# Fitting a nanobody to a phage-related protein

Let's begin with a phenylalanine. It projects from a helix of our target, a phage-related protein from Aromatoleum aromaticum, with a second phenylalanine one turn away.

Here is the target: MAAGRDLTNYQTTLIIGQMKTLRFVGSSLDDLQDFPADARRAAGFELFAVQRGLMPTDFKPMLAVGPGAYEIRLHVLGEWRVIYVARFEDAVYVLHAFQKKTQKTPKQDIELAARRYKQIGDRT

And here is our starting binder, a nanobody: QVQLVETGGGLVQAGGSLRLSCAASGRTSDIDFMAWFRQAPGTEREFVALIDIDGRAIYADSVKGRFVISRDNDKNMAYLQMNSLKSEDTAIYYCGATSLNFTELSEGFEDGAYWGQGTQVTVSS

A model of the two together, with the target as the first chain:
Amino acid sequence: MAAGRDLTNYQTTLIIGQMKTLRFVGSSLDDLQDFPADARRAAGFELFAVQRGLMPTDFKPMLAVGPGAYEIRLHVLGEWRVIYVARFEDAVYVLHAFQKKTQKTPKQDIELAARRYKQIGDRT
Amino acid sequence: QVQLVETGGGLVQAGGSLRLSCAASGRTSDIDFMAWFRQAPGTEREFVALIDIDGRAIYADSVKGRFVISRDNDKNMAYLQMNSLKSEDTAIYYCGATSLNFTELSEGFEDGAYWGQGTQVTVSS
């Protein structure tokens, strides 16, 4: 039974009541934890808001990743990005976290997030 | 290790105001976020407000426009100004604090935070 094997890398935070759970696809949690401490704190604040159904302070729609995908834009000790999708009823899915070293989001990062987005659909 | 003590609860008439205080002690340099949650009998603990170290705040829809969270980083204090109180605001109010962002904990605020013992707020009609 190999279906959904890539999805076994999820890490789930269950928050009872008024927040959606966070789920981290692939290595996205490890990548986020590698941010400098100030950037991690900024990401945590924004993800907390997203779990409550709010939009991040600074964000960009990511249509190339998939419907309802967004990029959180962090400007703390550099330029950091967290790509997520929150349109699913069960969780906010964190698809990718990375440092943006150029003005454009690298094609590789967009394609990775898009592949991980499709993994969510395969689970349903 | 962080310890949190809430004060300021009590009995108040509907339409009235209360101000809750939360004093943090111990390894307070590790505190990045402070929050208020509340729990009425027979219900799960519900989010009220959160404030980061820079003073940015998030509110539950049920309290937005009536409650104001603030903090004093020098004194390691958080405050909740509660205005226009309603009977449905009756609950035990808990102060919470976490040393790191939610991503490091992976468990969200409630599972990775330090909590106080709570203070009772009762709103009479």

Every structure and binding effect we discuss comes from prediction, not from measurement. Numbering is sequential along each chain and follows no antibody scheme.

Those target rings are Phe45 and Phe48. The binder meets Phe45 with Phe33 in its first binding loop, CDR1, and with Leu50, Asp52, Arg56 and Ile58 in CDR2. Its framework Phe47 and CDR3 Phe109 help cover Phe48, while its Asp32 and Arg56 form salt bridges to target Arg41 and Glu46, respectively. Each variant is built on, and compared with, the best design so far.

## 1. N101G+F102Y

The N101G+F102Y variant's engagement with the target likely fades. In CDR3, Asn101 has no stable partner, and Phe102 rests on target Gly44. The variant cannot be placed reliably, so contacts offer no explanation.

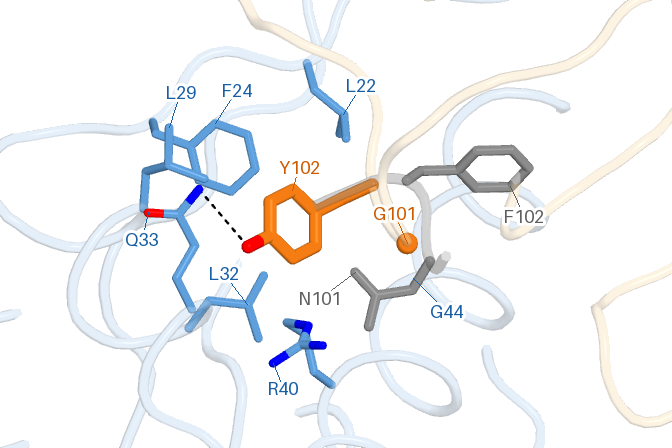
N101G+F102Y near target Phe24, Leu29 and Gly44, with old side chains gray, new ones orange and target residues blue. Throughout, dashed lines are the polar contacts of just the one model drawn; the text goes by what most predictions agree on, which may be fewer bonds.

## 2. D111N

If we apply D111N, predicted binding goes up sharply. CDR3's Asp111 only grazes target Leu14, and asparagine makes no lasting contact. Nearby, however, binder Leu105 settles onto target Gly44 and Phe48, and the backbone of binder Ser106 hydrogen-bonds to target Gln51. Removing the charge may help the loop seat itself. We keep Asn111.

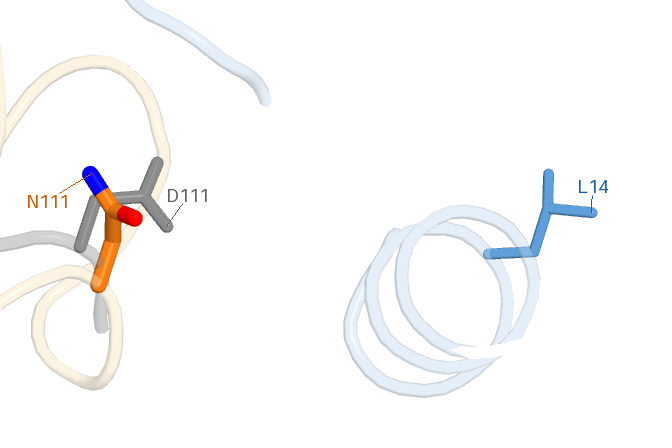
D111N beside target Leu14.

## 3. I58V+F109L+E110G

We examine binding for I58V+F109L+E110G, and the computed result is a large loss. Binder Ile58 lies against target Phe45, Phe48 and Ala49, whereas the shorter valine hardly reaches the surface. Position 109 still meets Phe48 and position 110 stays peripheral, but binder Ser106 loses hydrogen bonds to target Leu22 and Gln51. Either loop could be responsible.

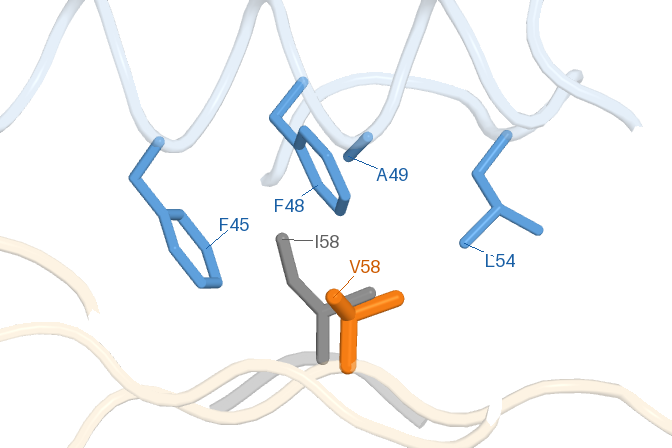
I58V with target Phe45, Phe48, Ala49 and Leu54.

## 4. F33Y+I53V

Now look at F33Y+I53V. The prediction: it enhances binding. Binder Tyr33 preserves the ring's contacts with target Gly44 and Phe45, leans on Arg41, and hydrogen-bonds to the backbone of Arg41 and Phe45. Binder position 53 touches Arg41 either way. The added hydroxyl is a plausible cause, though it is not tested alone. Both replacements carry forward.

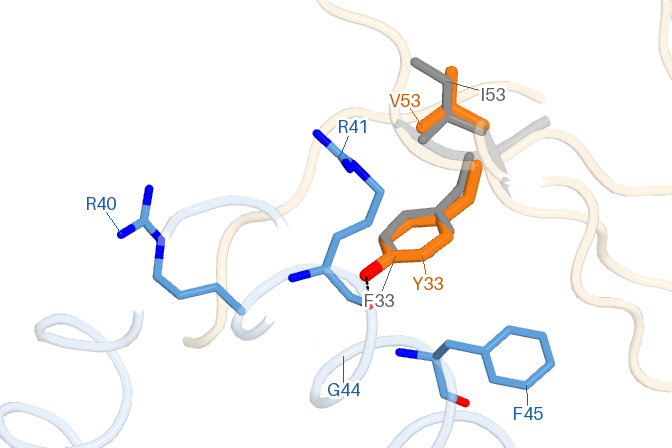
F33Y+I53V with target Arg41, Gly44 and Phe45.

## 5. I58W

The I58W variant's predicted affinity is roughly maintained. Tryptophan retains target Phe45 and Ala49, reaches Leu54, Pro56 and Thr57, and hydrogen-bonds to Phe45's backbone. The wider footprint brings no clear benefit, so the binder keeps Ile58.

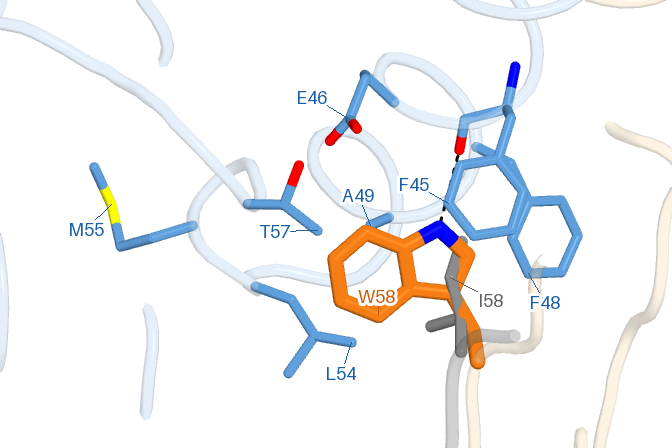
I58W with target Phe45, Ala49, Leu54 and Thr57.

## 6. Y33L+S106V

With Y33L+S106V, engagement likely fades dramatically. Leucine lacks the ring and hydroxyl that binder Tyr33 sets against the target helix, and valine adds a branch where binder Ser106 pairs with target Leu22's backbone. Either might hurt, but we have no dependable pose to check.

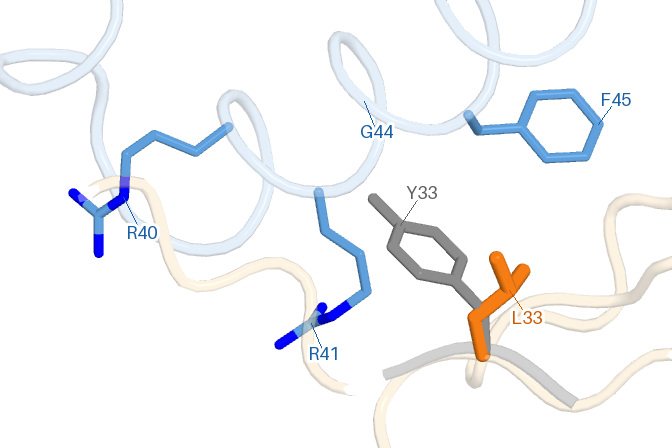
Y33L laid onto the earlier design's pose, near target Arg41, Gly44 and Phe45.

## 7. Y33R+S106Q

If we apply Y33R+S106Q, binding is expected to go down steeply. Binder Arg33 merely brushes target Gly44 and Phe48, and Gln106 touches target Leu22 and Phe24; both positions lose their hydrogen bonds. The binder shifts, and its Asp32 gives up the salt bridge to target Arg41, perhaps because of the new positive charge nearby.

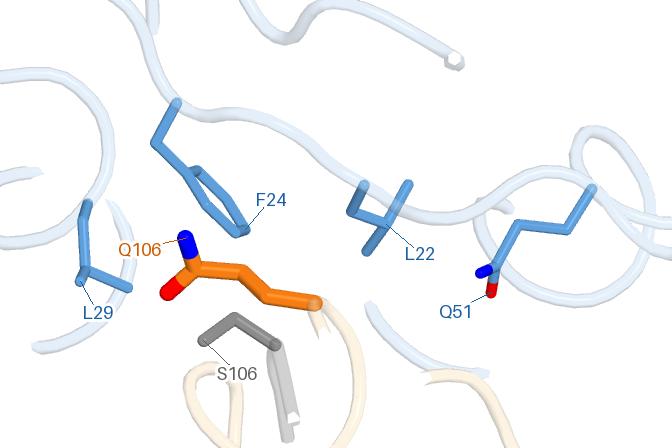
S106Q with target Leu22, Phe24 and Gln51.

## 8. T103L+S106T

For T103L+S106T, the computed result is a loss of binding. Binder position 103 skims target Leu29 before and after. Thr106 keeps serine's backbone pairing with target Leu22 and adds Phe24, but drops the bond to Gln51. Extra bulk may fit poorly here, although we cannot separate the replacements.

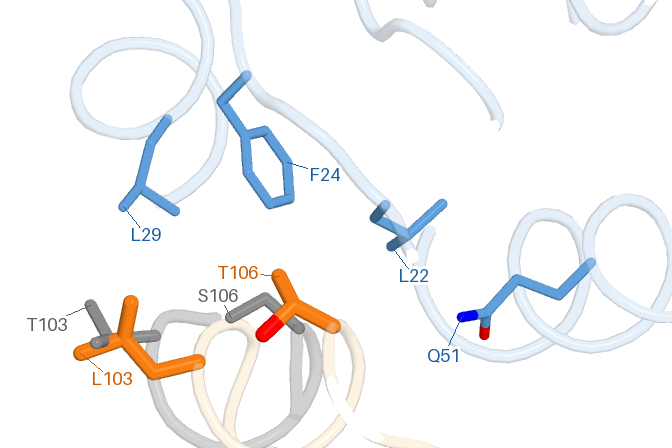
T103L+S106T with target Leu22, Phe24, Leu29 and Gln51.

## 9. D52T+F102W

Consider D52T+F102W. The prediction: it greatly reduces binding. Binder position 52 stays on target Phe45. Phe102 sits among target Phe24, Leu29, Leu32 and Arg40, and tryptophan extends to Gln33, Ala43, Gly44 and Leu47 as well. Meanwhile, binder Leu105 leaves Gly44 and Tyr33 loses its bond to Phe45. The larger ring may crowd out its neighbors.

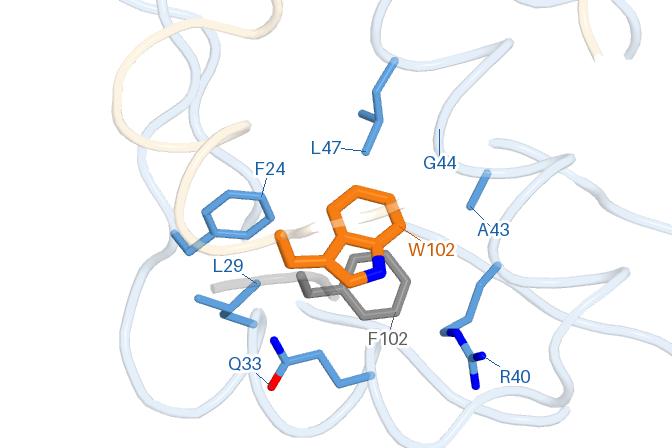
F102W among target Phe24, Leu29, Arg40 and Gly44.

## 10. I51T+I58H

The I51T+I58H variant's predicted affinity increases. Binder His58 keeps isoleucine's contacts with target Phe45 and Ala49, adds Pro56, and hydrogen-bonds to Glu46. A polar ring plausibly suits this border between greasy and acidic surface. Binder position 51, previously without a steady partner, just grazes Phe45. Framework Phe37 gains target Phe48, though binder Ser106 releases target Gln51. We keep both replacements.

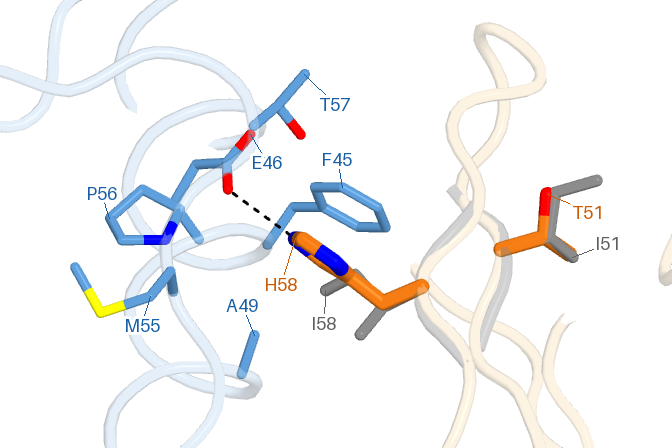
I51T+I58H near target Phe45, Glu46 and Pro56, with the old binder laid onto the new pose.

## 11. L50I+T98F+F109I

With L50I+T98F+F109I, engagement likely intensifies. The replaced positions don't show why: 50 still contacts target Phe45 and Phe48, 109 still contacts Phe48, and 98 has no consistent partner. Elsewhere, binder Ser106 gains hydrogen bonds to target Leu22 and Gln51, and Phe102 reaches target Gln33, suggesting that CDR3 settles differently. All three carry forward.

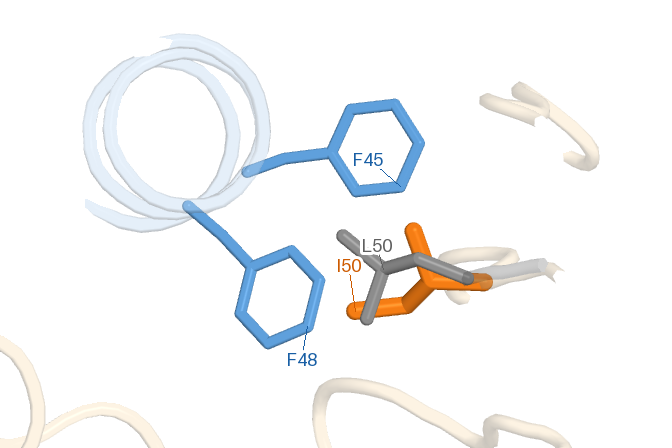
L50I against target Phe45 and Phe48.

## 12. D52G+L100R

If we apply D52G+L100R, predicted binding goes far down. Glycine surrenders most of binder Asp52's contact with target Phe45. In CDR3, Leu100 lies along target Arg40, whereas arginine turns to Gly44 and hydrogen-bonds to Gln51, possibly escaping a like charge. The binder moves, and its Val53 loses target Arg41.

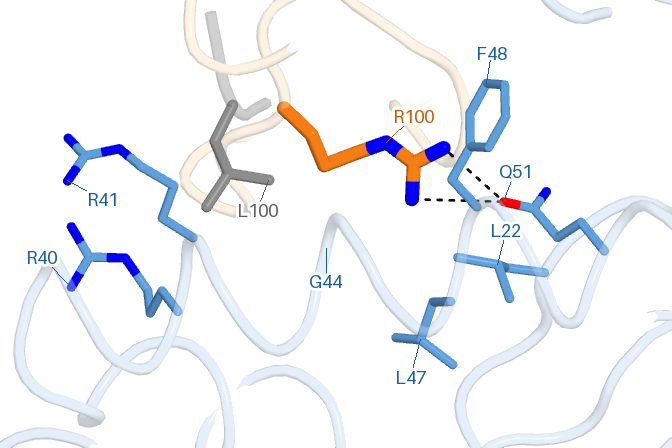
L100R with target Arg40, Gly44 and Gln51.

## 13. I50H+D54Q

We examine I50H+D54Q, and the modelled result is a large loss of binding. Binder His50 still touches target Phe45 and Phe48, but its polarity may suit those rings less than isoleucine does. Position 54 loses a faint contact with target Arg41. The pose changes, and binder Tyr33 and Val53 no longer rest on Arg41.

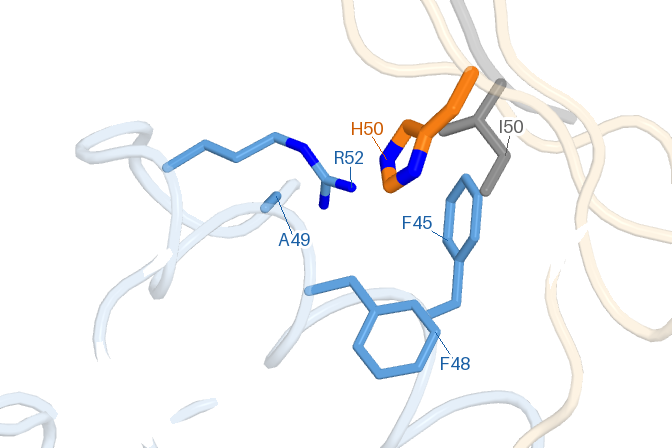
I50H with target Phe45, Phe48, Ala49 and Arg52.

## 14. H58I+S106V+E107S

Take H58I+S106V+E107S. The prediction: it strongly reduces binding. Isoleucine gives up histidine's contact with target Pro56 and its bond to Glu46. Binder Val106 trades target Leu22 and Gln51 for Thr21 and Phe24, while position 107 remains barely against target Met19. Two polar anchors change together, and both may matter.

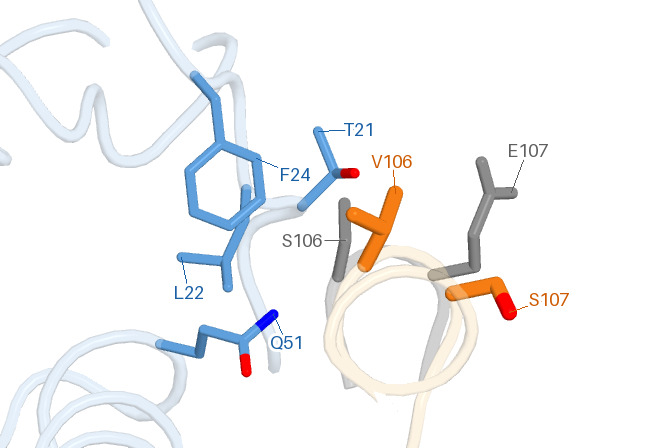
S106V+E107S with target Thr21, Leu22, Phe24 and Gln51.

## 15. H58L+E107D

The H58L+E107D variant's computed affinity decreases. Binder Leu58 keeps target Phe45 and Ala49 and swaps Pro56 for Leu54, but cannot hydrogen-bond to Glu46. Binder position 107 stays marginal, so the missing histidine is the likelier explanation.

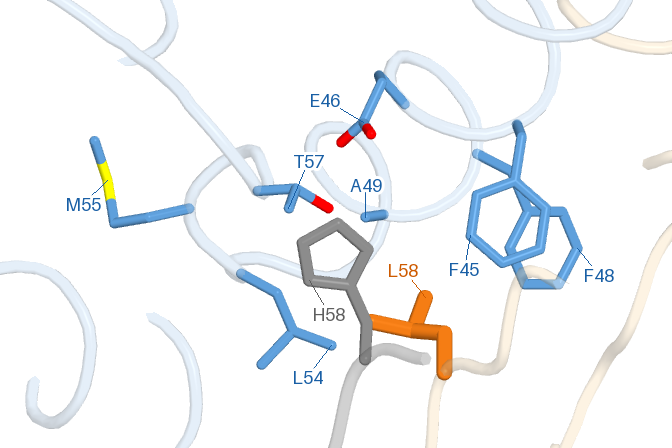
H58L with target Phe45, Glu46, Ala49 and Leu54.

## 16. R56G+I109L

With R56G+I109L, engagement likely remains steady. Glycine removes most of binder Arg56's contact with target Phe45, and Leu109 meets target Phe48 as isoleucine does. Both positions appear tolerant, unless their effects cancel. We adopt neither replacement.

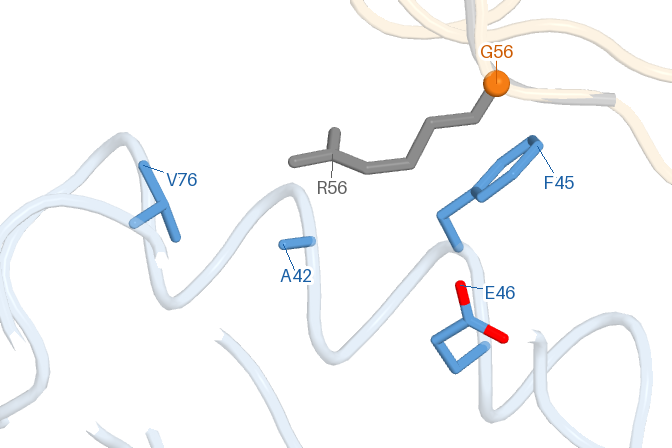
R56G near target Ala42, Phe45, Glu46 and Val76.

## 17. T51I

If we apply T51I, predicted binding stays about flat. Either side chain scarcely touches target Phe45. This reversal suggests that binder His58 accounts for the gain in variant 10. Thr51 stays.

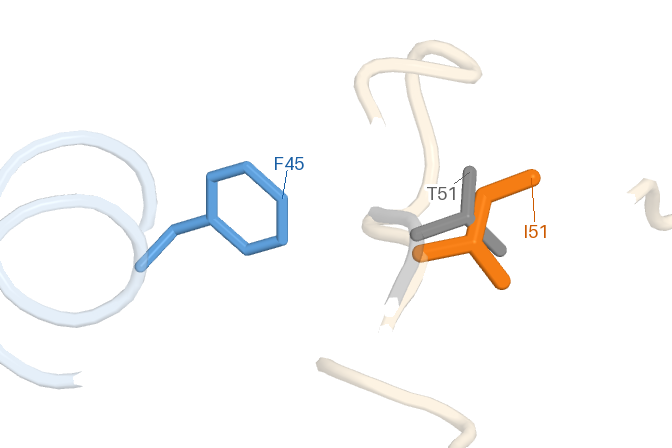
T51I beside target Phe45.

## What this target wants

The best design overall is variant 11, predicted to bind far better than the start. It carries F33Y+L50I+I51T+I53V+I58H+T98F+F109I+D111N.

Its sequence is: QVQLVETGGGLVQAGGSLRLSCAASGRTSDIDYMAWFRQAPGTEREFVAITDVDGRAHYADSVKGRFVISRDNDKNMAYLQMNSLKSEDTAIYYCGAFSLNFTELSEGIENGAYWGQGTQVTVSS

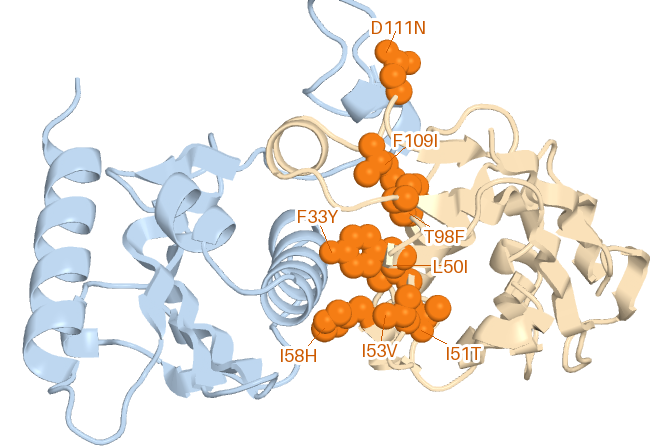
The final complex, with the target pale blue, the binder pale orange and side chains that differ from the start as orange spheres.

So what should we take home? The predictions favor hydrophobic cover for target Phe45 and Phe48, supplied here by binder Phe37, Phe47, Ile50 and Ile109. Around that center, they favor rings that also hydrogen-bond: Tyr33 to the target helix's backbone, and His58 to target Glu46. Binder Asp32 supplies the opposite charge for target Arg41.

In CDR3, they favor a small serine at 106 against target Leu22, phenylalanine at 102 beside target Phe24 and Leu29, and leucines at 100 and 105. The clearest single preference is neutral asparagine over aspartate at 111, despite its lack of steady contact.

They disfavor variants that replace Tyr33 with leucine or arginine, enlarge 102 or 106, trade His58 for an aliphatic side chain, or put histidine at 50 or arginine at 100. Those warnings come from combined replacements, so hold each loosely. Finally, avoid adding bulk just to touch more of this target, since a wider footprint need not improve predicted binding.